Substitutions in a nanobody modelled against a phage recombinase

The target is a RecA/RadA family phage recombinase from Eubacteriales.

Target sequence: MATYLGTTINESPTINLEAGEDIQEAQGKAVIISGGLAITATAGANAIGIIPLSEDEEIKKGSDVTVQVKDIGAWVAGAKIVIGDELTSDADGFAVKAAAGNFITAVALTAAAEAGTIIRVQLIKAGYKA

Starting nanobody, numbered sequentially along the chain: EVQLLESGGGEVQPGGSLRLSCAASGFTFSSHVMSWYRQAPGKQREWVSTIDTEGFTYYAESVKGRFTISRDNAKNTLYLQMSSLRAEDTAVYYCATGEGQKAPFLKRYVKYWGQGTLVTVKP

Computed backbone of the complex, before any changes:
């Protein structure tokens, strides 16, 4: 939080959590907190944030996982996304357009024509999609 | 028909610099997200850096601040400027891409690999 408000404008706020499972394909993946530990977000879940692309590809259970929780992040798309879409996680922790009843984790600032595209998103805590 | 050809590898002293190139053909280079990977002897291939189609760059923590990825879309060429090289940077370096704008820092989205160029940082 402090670095967000200071002169270090190139750093986005992150937190560290303990991994509650082995996390594969961790870069650009959303996570939830379960039992005090970070695990891959499930479909439509209330994700706490996104693992930055600079992190290791695989994060072992019990090790630290860095999670970006605020500002503009990079999220791997799980499907086609249009700029302005309200976004949630799919079953792999990747961004999809939120359906009714999903938690909204972010809004798309760039588009994805297909799954696997890196998109830039504004992380938000908007609650459930109506 | 997609081809990726790395060059620029060689031997260098610790603290030295090298610039790697990857010449690309057989696809619309400017529409592809491009990555560098490396594989040290006896280890698995690991992600190093990615540059997307809008020019945003991403780096593994181990190389951040020392390596710079760039691209020249007019020449269909991907670059990796390496500086402050260390013994642990010794590896064969590969350029990689997927189909279209898919993100090749994830294994499931890499479809094409170059043949690699060897970088040796003397102990």
């Amino acid at each position: 939080m402090a670095t967000y408000l200071g002169t270090t404008i190139n750093e986005s706020p992150t937190i560290n959590l303990e991994a509650g499972e082995d996390i594969q394909e961790a870069q650009g993946k959303a996570v939830i907190i379960s039992g005090g530990l970070a695990i891959t977000a499930t479909a439509g879940a209330n994700a706490i944030g996104i693992i930055p692309l600079s992190e290791d590809e695989e994060i072992k259970k019990g090790s630290d996982v860095t999670v970006q929780v605020k500002d503009i992040g990079a999220w791997v798309a799980g499907a086609k996304i249009v700029i302005g879409d309200e976004l949630t996680s799919d079953a792999d922790g990747f961004a999809v357009k939120a359906a009714a009843g999903n938690f909204i984790t972010a809004v798309a600032l760039t588009a994805a024509a297909e799954a696997g595209t890196i998109i830039r998103v504004q992380l938000i805590k908007a609650g459930y999609k109506a | 028909e997609v081809q990726l050809l790395e060059s620029g590898g060689g031997e260098v002293q610790p603290g030295g610099s090298l610039r790697l190139s990857c010449a690309a053909s057989g696809f619309t280079f400017s529409s592809h997200v491009m990555s560098w990977y490396r594989q040290a002897p006896g280890k698995q291939r690991e992600w190093v850096s990615t540059i997307d189609t809008e020019g945003f760059t991403y780096y593994a923590e181990s190389v951040k601040g020392r390596f710079t990825i760039s691209r020249d879309n007019a020449k269909n060429t991907l670059y990796l400027q390496m500086s402050s090289l260390r013994a642990e940077d010794t590896a064969v370096y590969y350029c990689a891409t997927g189909e279209g704008q898919k993100a090749p820092f994830l294994k499931r989205y890499v479809k094409y690999w170059g043949q690699g160029t060897l970088v040796t940082v003397k102990p």

Every structure and outcome below is computed, so each effect on binding is a plausible estimate and not a measurement.

The first variant changes binder Phe105 to Ser, and the modelled interface holds steady. In the CDR3 loop, the phenyl ring rests against target Gln27, Leu53, Val76 and Ile118. Serine only grazes Gln27 and Ile118, while binder Tyr58 gains contact with target Ala74. Despite its many neighbours, the ring appears dispensable. With no gain, the starting sequence remains the working design.

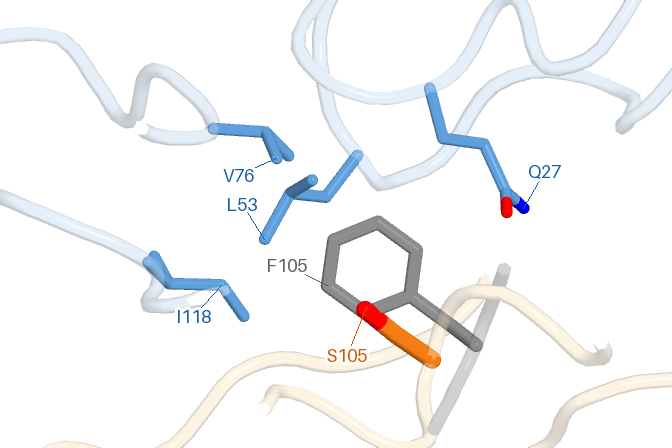
Binder Phe105 to Ser near target Gln27, Leu53, Val76 and Ile118, with the old side chain gray, the new one orange and target residues blue. In every panel, a dashed line is a polar contact in that particular model; the text follows the consensus of the predictions, so the two can differ.

With Arg108 to Asn in CDR3, the modelled interface deteriorates. Arginine lies against target Glu25 and forms salt bridges with it and Asp92, whereas the variant cannot be placed reliably on the target. A short, neutral amide probably lacks the reach and charge these carboxylates call for. Arg108 stays.

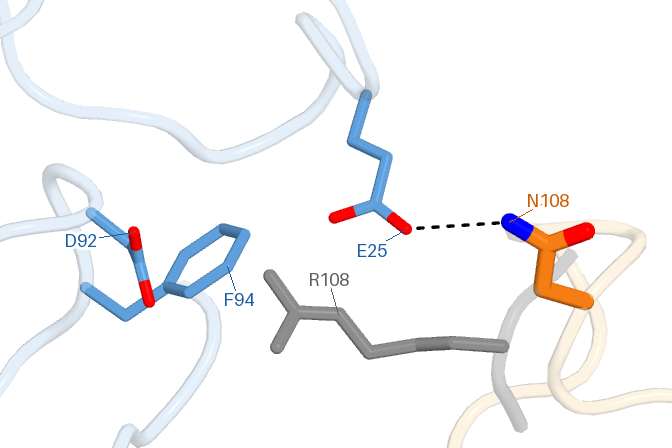
Binder Arg108 to Asn, with target Glu25, Asp92 and Phe94.

Changing the next binder residue, Tyr109 to Val, makes little difference to the modelled interface. Tyrosine lies against target Gly116, and the smaller valine finds no lasting partner. That contact seems to contribute little, and the working design is unchanged.

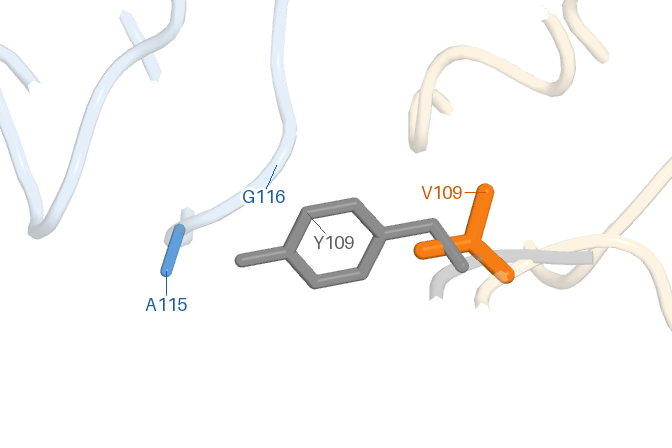
Binder Tyr109 to Val, with target Ala115 and Gly116.

The next variant takes binder Phe105 to Gly, and the modelled interface deteriorates. The fit against target Gln27, Leu53, Val76 and Ile118 gives way to an uncertain placement. Since serine is tolerated, loss of the ring is an insufficient explanation. Glycine may instead make CDR3 too flexible, and it is not adopted.

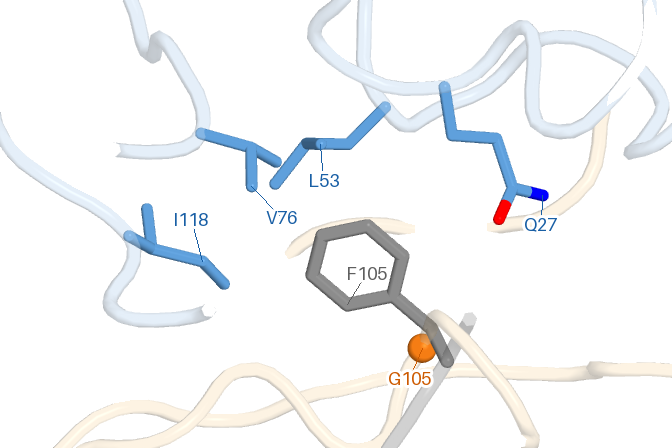
Binder Phe105 to Gly, with target Gln27, Leu53, Val76 and Ile118.

When Gly100 to Arg and Tyr109 to Phe are combined in CDR3, the modelled interface deteriorates sharply. Beforehand, Gly100 brushes target Glu114 and Tyr109 meets target Gly116. Afterwards, no dependable arrangement emerges. Arginine might crowd the loop or restrict its backbone, but the two effects cannot be separated, and both substitutions are dropped.

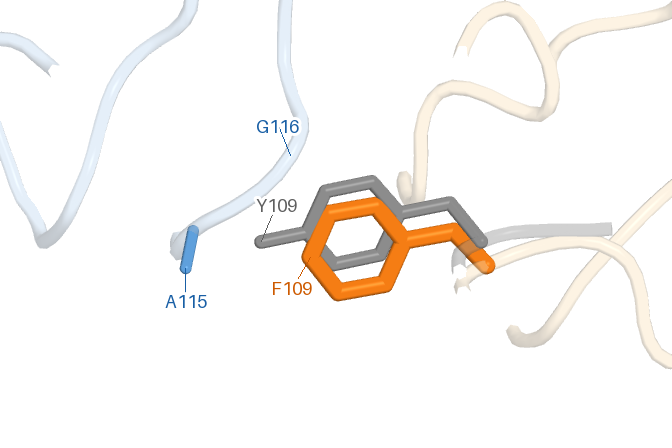
Binder Tyr109 to Phe, with target Ala115 and Gly116.

With Lys107 to Arg, also in CDR3, the modelled interface improves greatly. Lysine hardly reaches target Glu57, while arginine forms a salt bridge with it. Both are positive, so the longer reach and broad guanidinium group of arginine may ease the pairing, at least in this version of the loop. The variant becomes the working design.

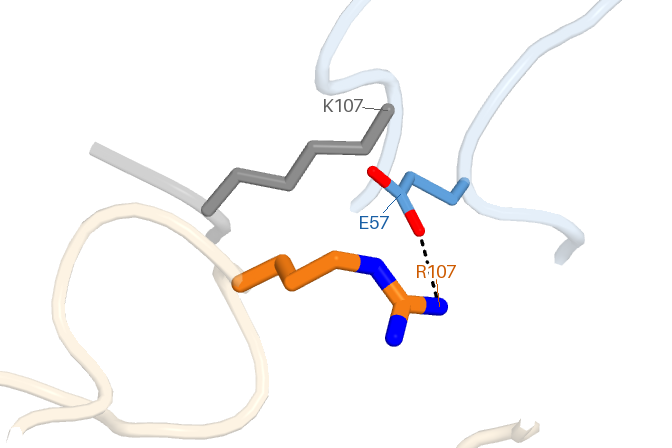
Binder Lys107 to Arg, with target Glu57.

Next comes binder Leu106 to Tyr, and the modelled interface improves. Leucine sits against target Glu25 and Val76. Tyrosine keeps these contacts, extends to target Gln27 and Phe94, and hydrogen bonds to the backbone of Glu25 and Gln27. A ring tipped with a hydroxyl seems well suited to a site that mixes nonpolar side chains with accessible backbone. Hydrogen bonds also appear between binder Glu61 and target Ser54, and between the binder's Arg107 backbone and target Glu57. Tyr106 is carried forward.

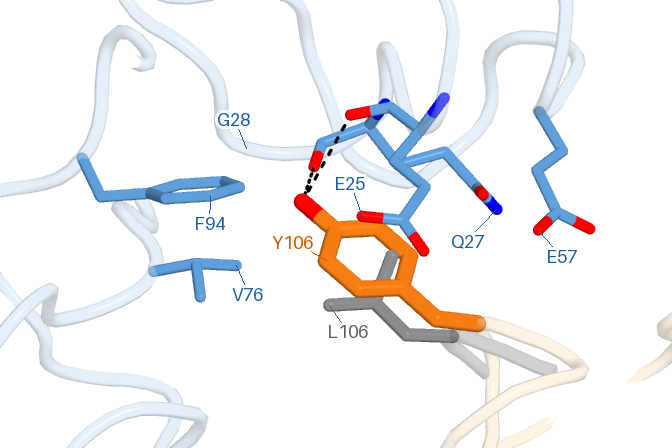
Binder Leu106 to Tyr, with target Glu25, Gln27, Glu57, Val76 and Phe94.

In CDR2, Phe56 to Tyr leaves the modelled interface much as it was. Either ring leans on target Arg120, suggesting that the hydroxyl adds little. Binder Lys102 also loses its packing against target Glu114. The working design keeps Phe56.

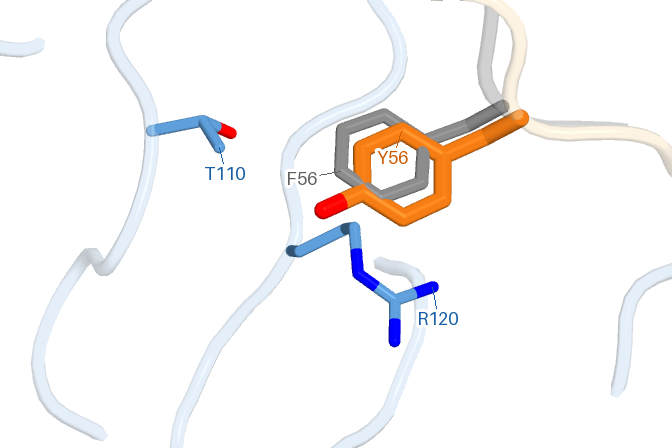
Binder Phe56 to Tyr, with target Thr110 and Arg120.

Glu54 to Gly in CDR2 comes together with Phe105 to Val in CDR3, and the modelled interface improves. Glu54 only skims target Thr110, and glycine has no persistent contact. Valine trades the ring's packing for light touches on target Gln27, Glu57 and Ile118. Binder Tyr106 now settles against target Glu57, while binder Lys102 ceases to pack against target Glu114. A smaller residue at 105 may let the loop sit differently, or losing a negative charge may help near an acidic surface. Neither substitution can be credited alone, and both enter the working design.

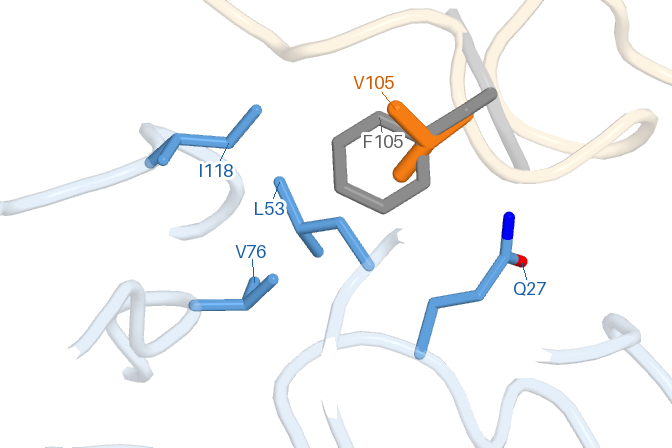
Binder Phe105 to Val, with target Gln27, Leu53, Val76 and Ile118.

After Ala103 to Val and Tyr109 to Pro in CDR3, the modelled interface deteriorates severely. In the working design, Ala103 makes a backbone-to-backbone hydrogen bond with target Gly116 and nestles against target Ile118, while Tyr109 also meets Gly116. The variant has no trustworthy placement. Branched valine could crowd this close approach, or proline could distort the loop. Neither is kept.

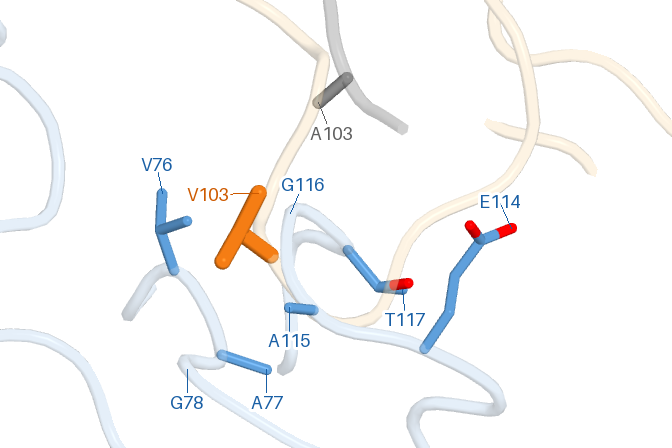
Binder Ala103 to Val, overlaid on the earlier design's pose, with target Val76, Glu114, Ala115, Gly116 and Thr117.

Another variant pairs binder Phe56 to Pro with Arg108 to Gly, and the modelled interface deteriorates greatly. It removes both the ring against target Arg120 and the salt bridge to target Glu25, leaving the binder's position uncertain. The result fits the earlier cost of replacing Arg108, although proline may also disturb CDR2. The pair is discarded.

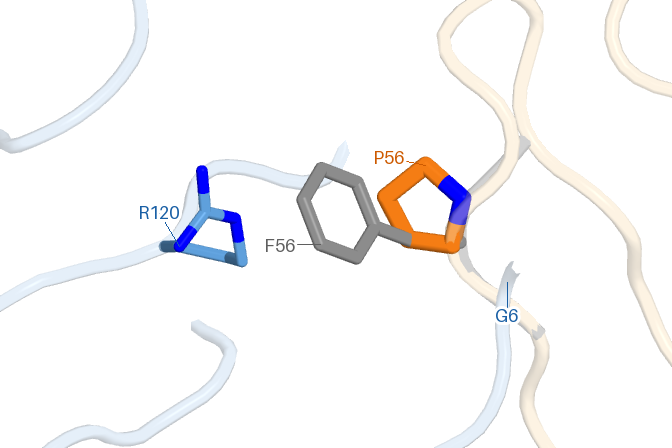
Binder Phe56 to Pro, overlaid on the earlier design's pose, with target Gly6 and Arg120.

Binder Phe56 to Tyr recurs in the updated working design, with no appreciable change in the modelled interface. Both rings again rest on target Arg120 and appear interchangeable. Phe56 remains.

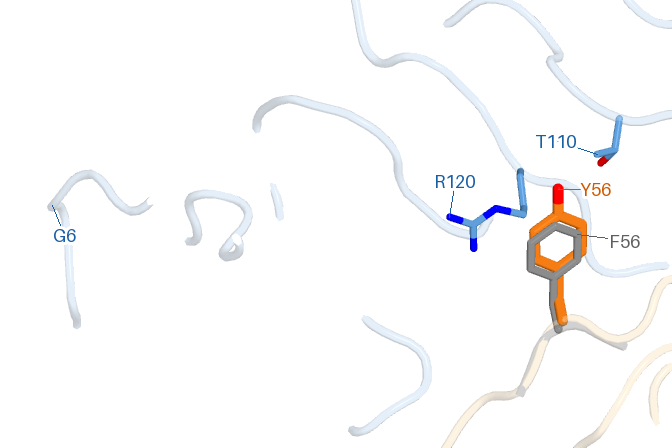
Binder Phe56 to Tyr, with target Gly6, Thr110 and Arg120.

With Tyr59 to Gln in CDR2, the modelled interface neither improves nor deteriorates. Each residue makes only glancing contact with target Ser54, so there is probably little to lose. Tyr59 is retained.

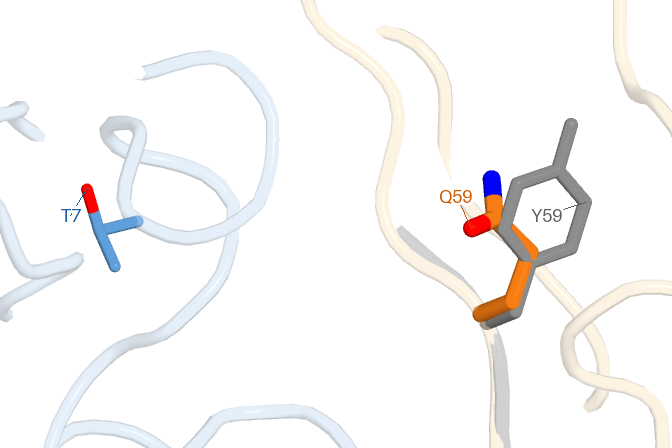
Binder Tyr59 to Gln, with target Thr7.

Ser31 to Asp, in CDR1, leaves the modelled interface about level. Neither residue engages the target consistently, which likely explains the indifference. The substitution is not carried forward.

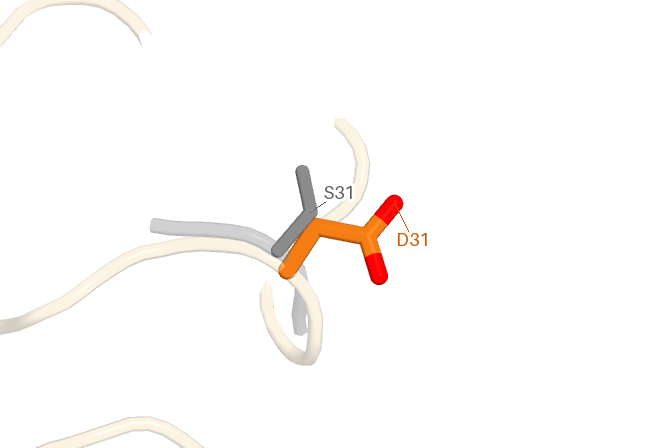
Binder Ser31 to Asp, with no target residue close enough to be drawn.

For Gln101 to Glu in CDR3, the modelled interface is essentially unchanged. Both residues hydrogen bond to target Glu114 through their own backbone, which may be why the added charge matters little. Gln101 stays.

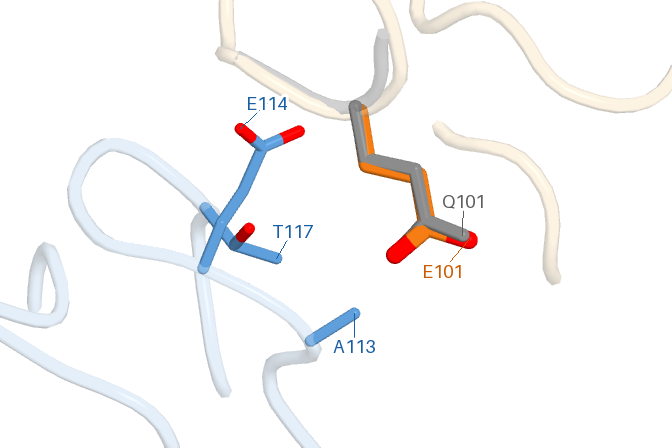
Binder Gln101 to Glu, with target Ala113, Glu114 and Thr117.

When CDR2 receives Thr57 to Gln and Tyr58 to Met, the modelled interface deteriorates markedly. Threonine has no regular partner, and glutamine just reaches target Thr7. Tyrosine covers target Leu53, Ala74 and Ile118, and methionine loses Ala74 from that set, although binder Val105 gains packing against Ile118. A flat, rigid ring may suit this nonpolar patch better than a flexible chain. These modest shifts do not fully explain so large a decline, however, and either substitution could be responsible. Both are rejected.

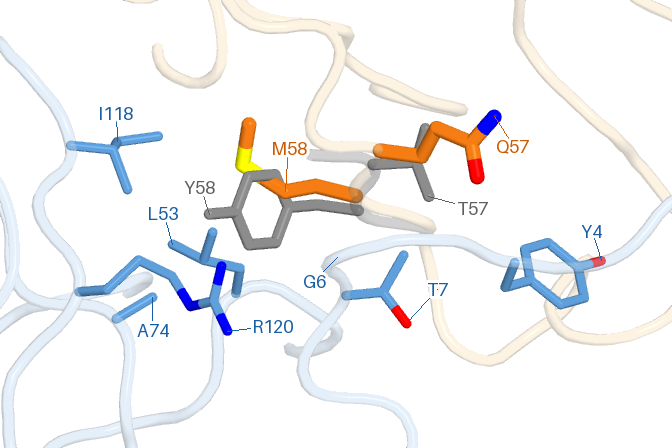
Binder Thr57 to Gln and Tyr58 to Met, with target Thr7, Leu53, Ala74 and Ile118.

Ala103 to Asn accompanies Arg108 to His in CDR3, and the modelled interface deteriorates steeply. Asparagine preserves the backbone bond to target Gly116 and the contact with target Ile118. Histidine touches and hydrogen bonds to target Glu25, but the salt bridge is gone. Elsewhere, binder Glu61 loses a hydrogen bond to target Ser54, and binder Val105 gains packing against target Gln27. Histidine is mostly neutral, so lost charge is a plausible cause, though this variant does not isolate it. The working design stands.

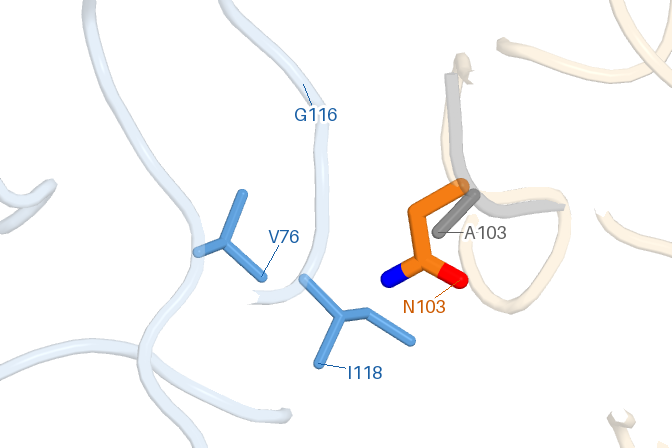
Binder Ala103 to Asn, with target Val76, Gly116 and Ile118.

Reverting binder Arg107 to Lys leaves the modelled interface about the same. Arginine here forms salt bridges with target Glu57 and Glu58, and its backbone hydrogen bonds to Glu57. Lysine keeps only the bridge to Glu57, but that is a pairing it failed to make earlier. The intervening substitutions may have positioned the loop so that either cation serves, illustrating how a residue's value can depend on its surroundings. Arg107 is kept.

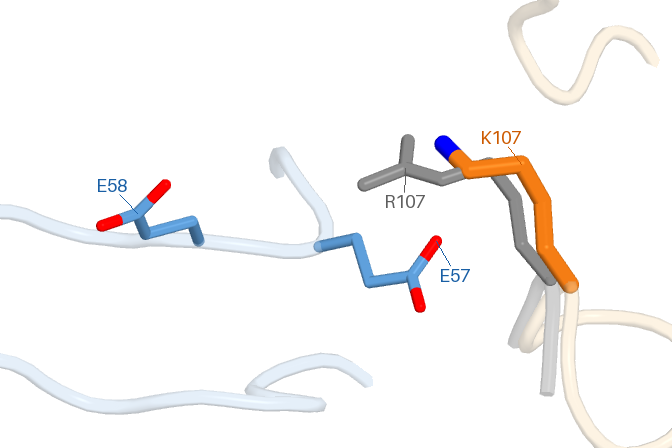
Binder Arg107 to Lys, with target Glu57 and Glu58.

The best design overall carries Glu54 to Gly, Phe105 to Val, Leu106 to Tyr and Lys107 to Arg. Its interface is modelled with confidence and improves greatly on the start.

Final sequence: EVQLLESGGGEVQPGGSLRLSCAASGFTFSSHVMSWYRQAPGKQREWVSTIDTGGFTYYAESVKGRFTISRDNAKNTLYLQMSSLRAEDTAVYYCATGEGQKAPVYRRYVKYWGQGTLVTVKP

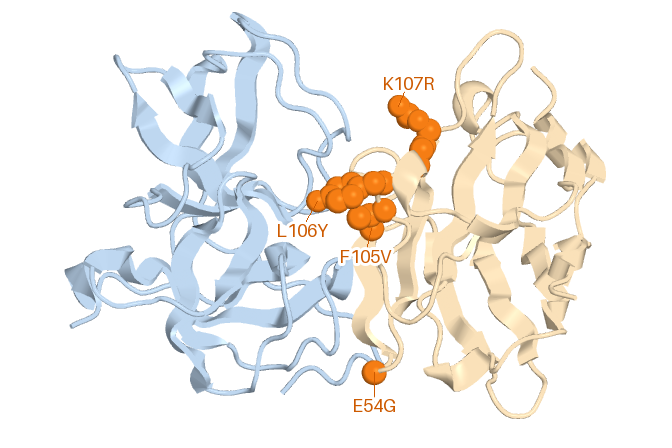
The final complex, with the target pale blue, the binder pale orange and side chains that differ from the start as orange spheres.

Against this target, the predictions favor a CDR3 with tyrosine at 106, packing against target Val76 and Phe94 while bonding to the backbone of Glu25 and Gln27. They favor positive charges next to it: arginine at 108 for target Glu25, and arginine at 107 for target Glu57 and Glu58, with lysine comparable in the final setting. The binder also retains a small Ala103 against target Gly116, Trp47 and Tyr58 on the nonpolar patch around target Leu53, and Glu61 at target Ser54, though none of these is varied alone. Either phenylalanine or tyrosine at binder position 56 suits target Arg120.

Binder positions 31, 59, 101 and 109 tolerate the single substitutions tried, and 105 needs no large ring. The predictions disfavor glycine at 105 and loss of the charge at 108. Less certainly, because the evidence comes from paired substitutions, they argue against larger residues at 100 or 103, proline at 56 or 109, and giving up the ring at 58.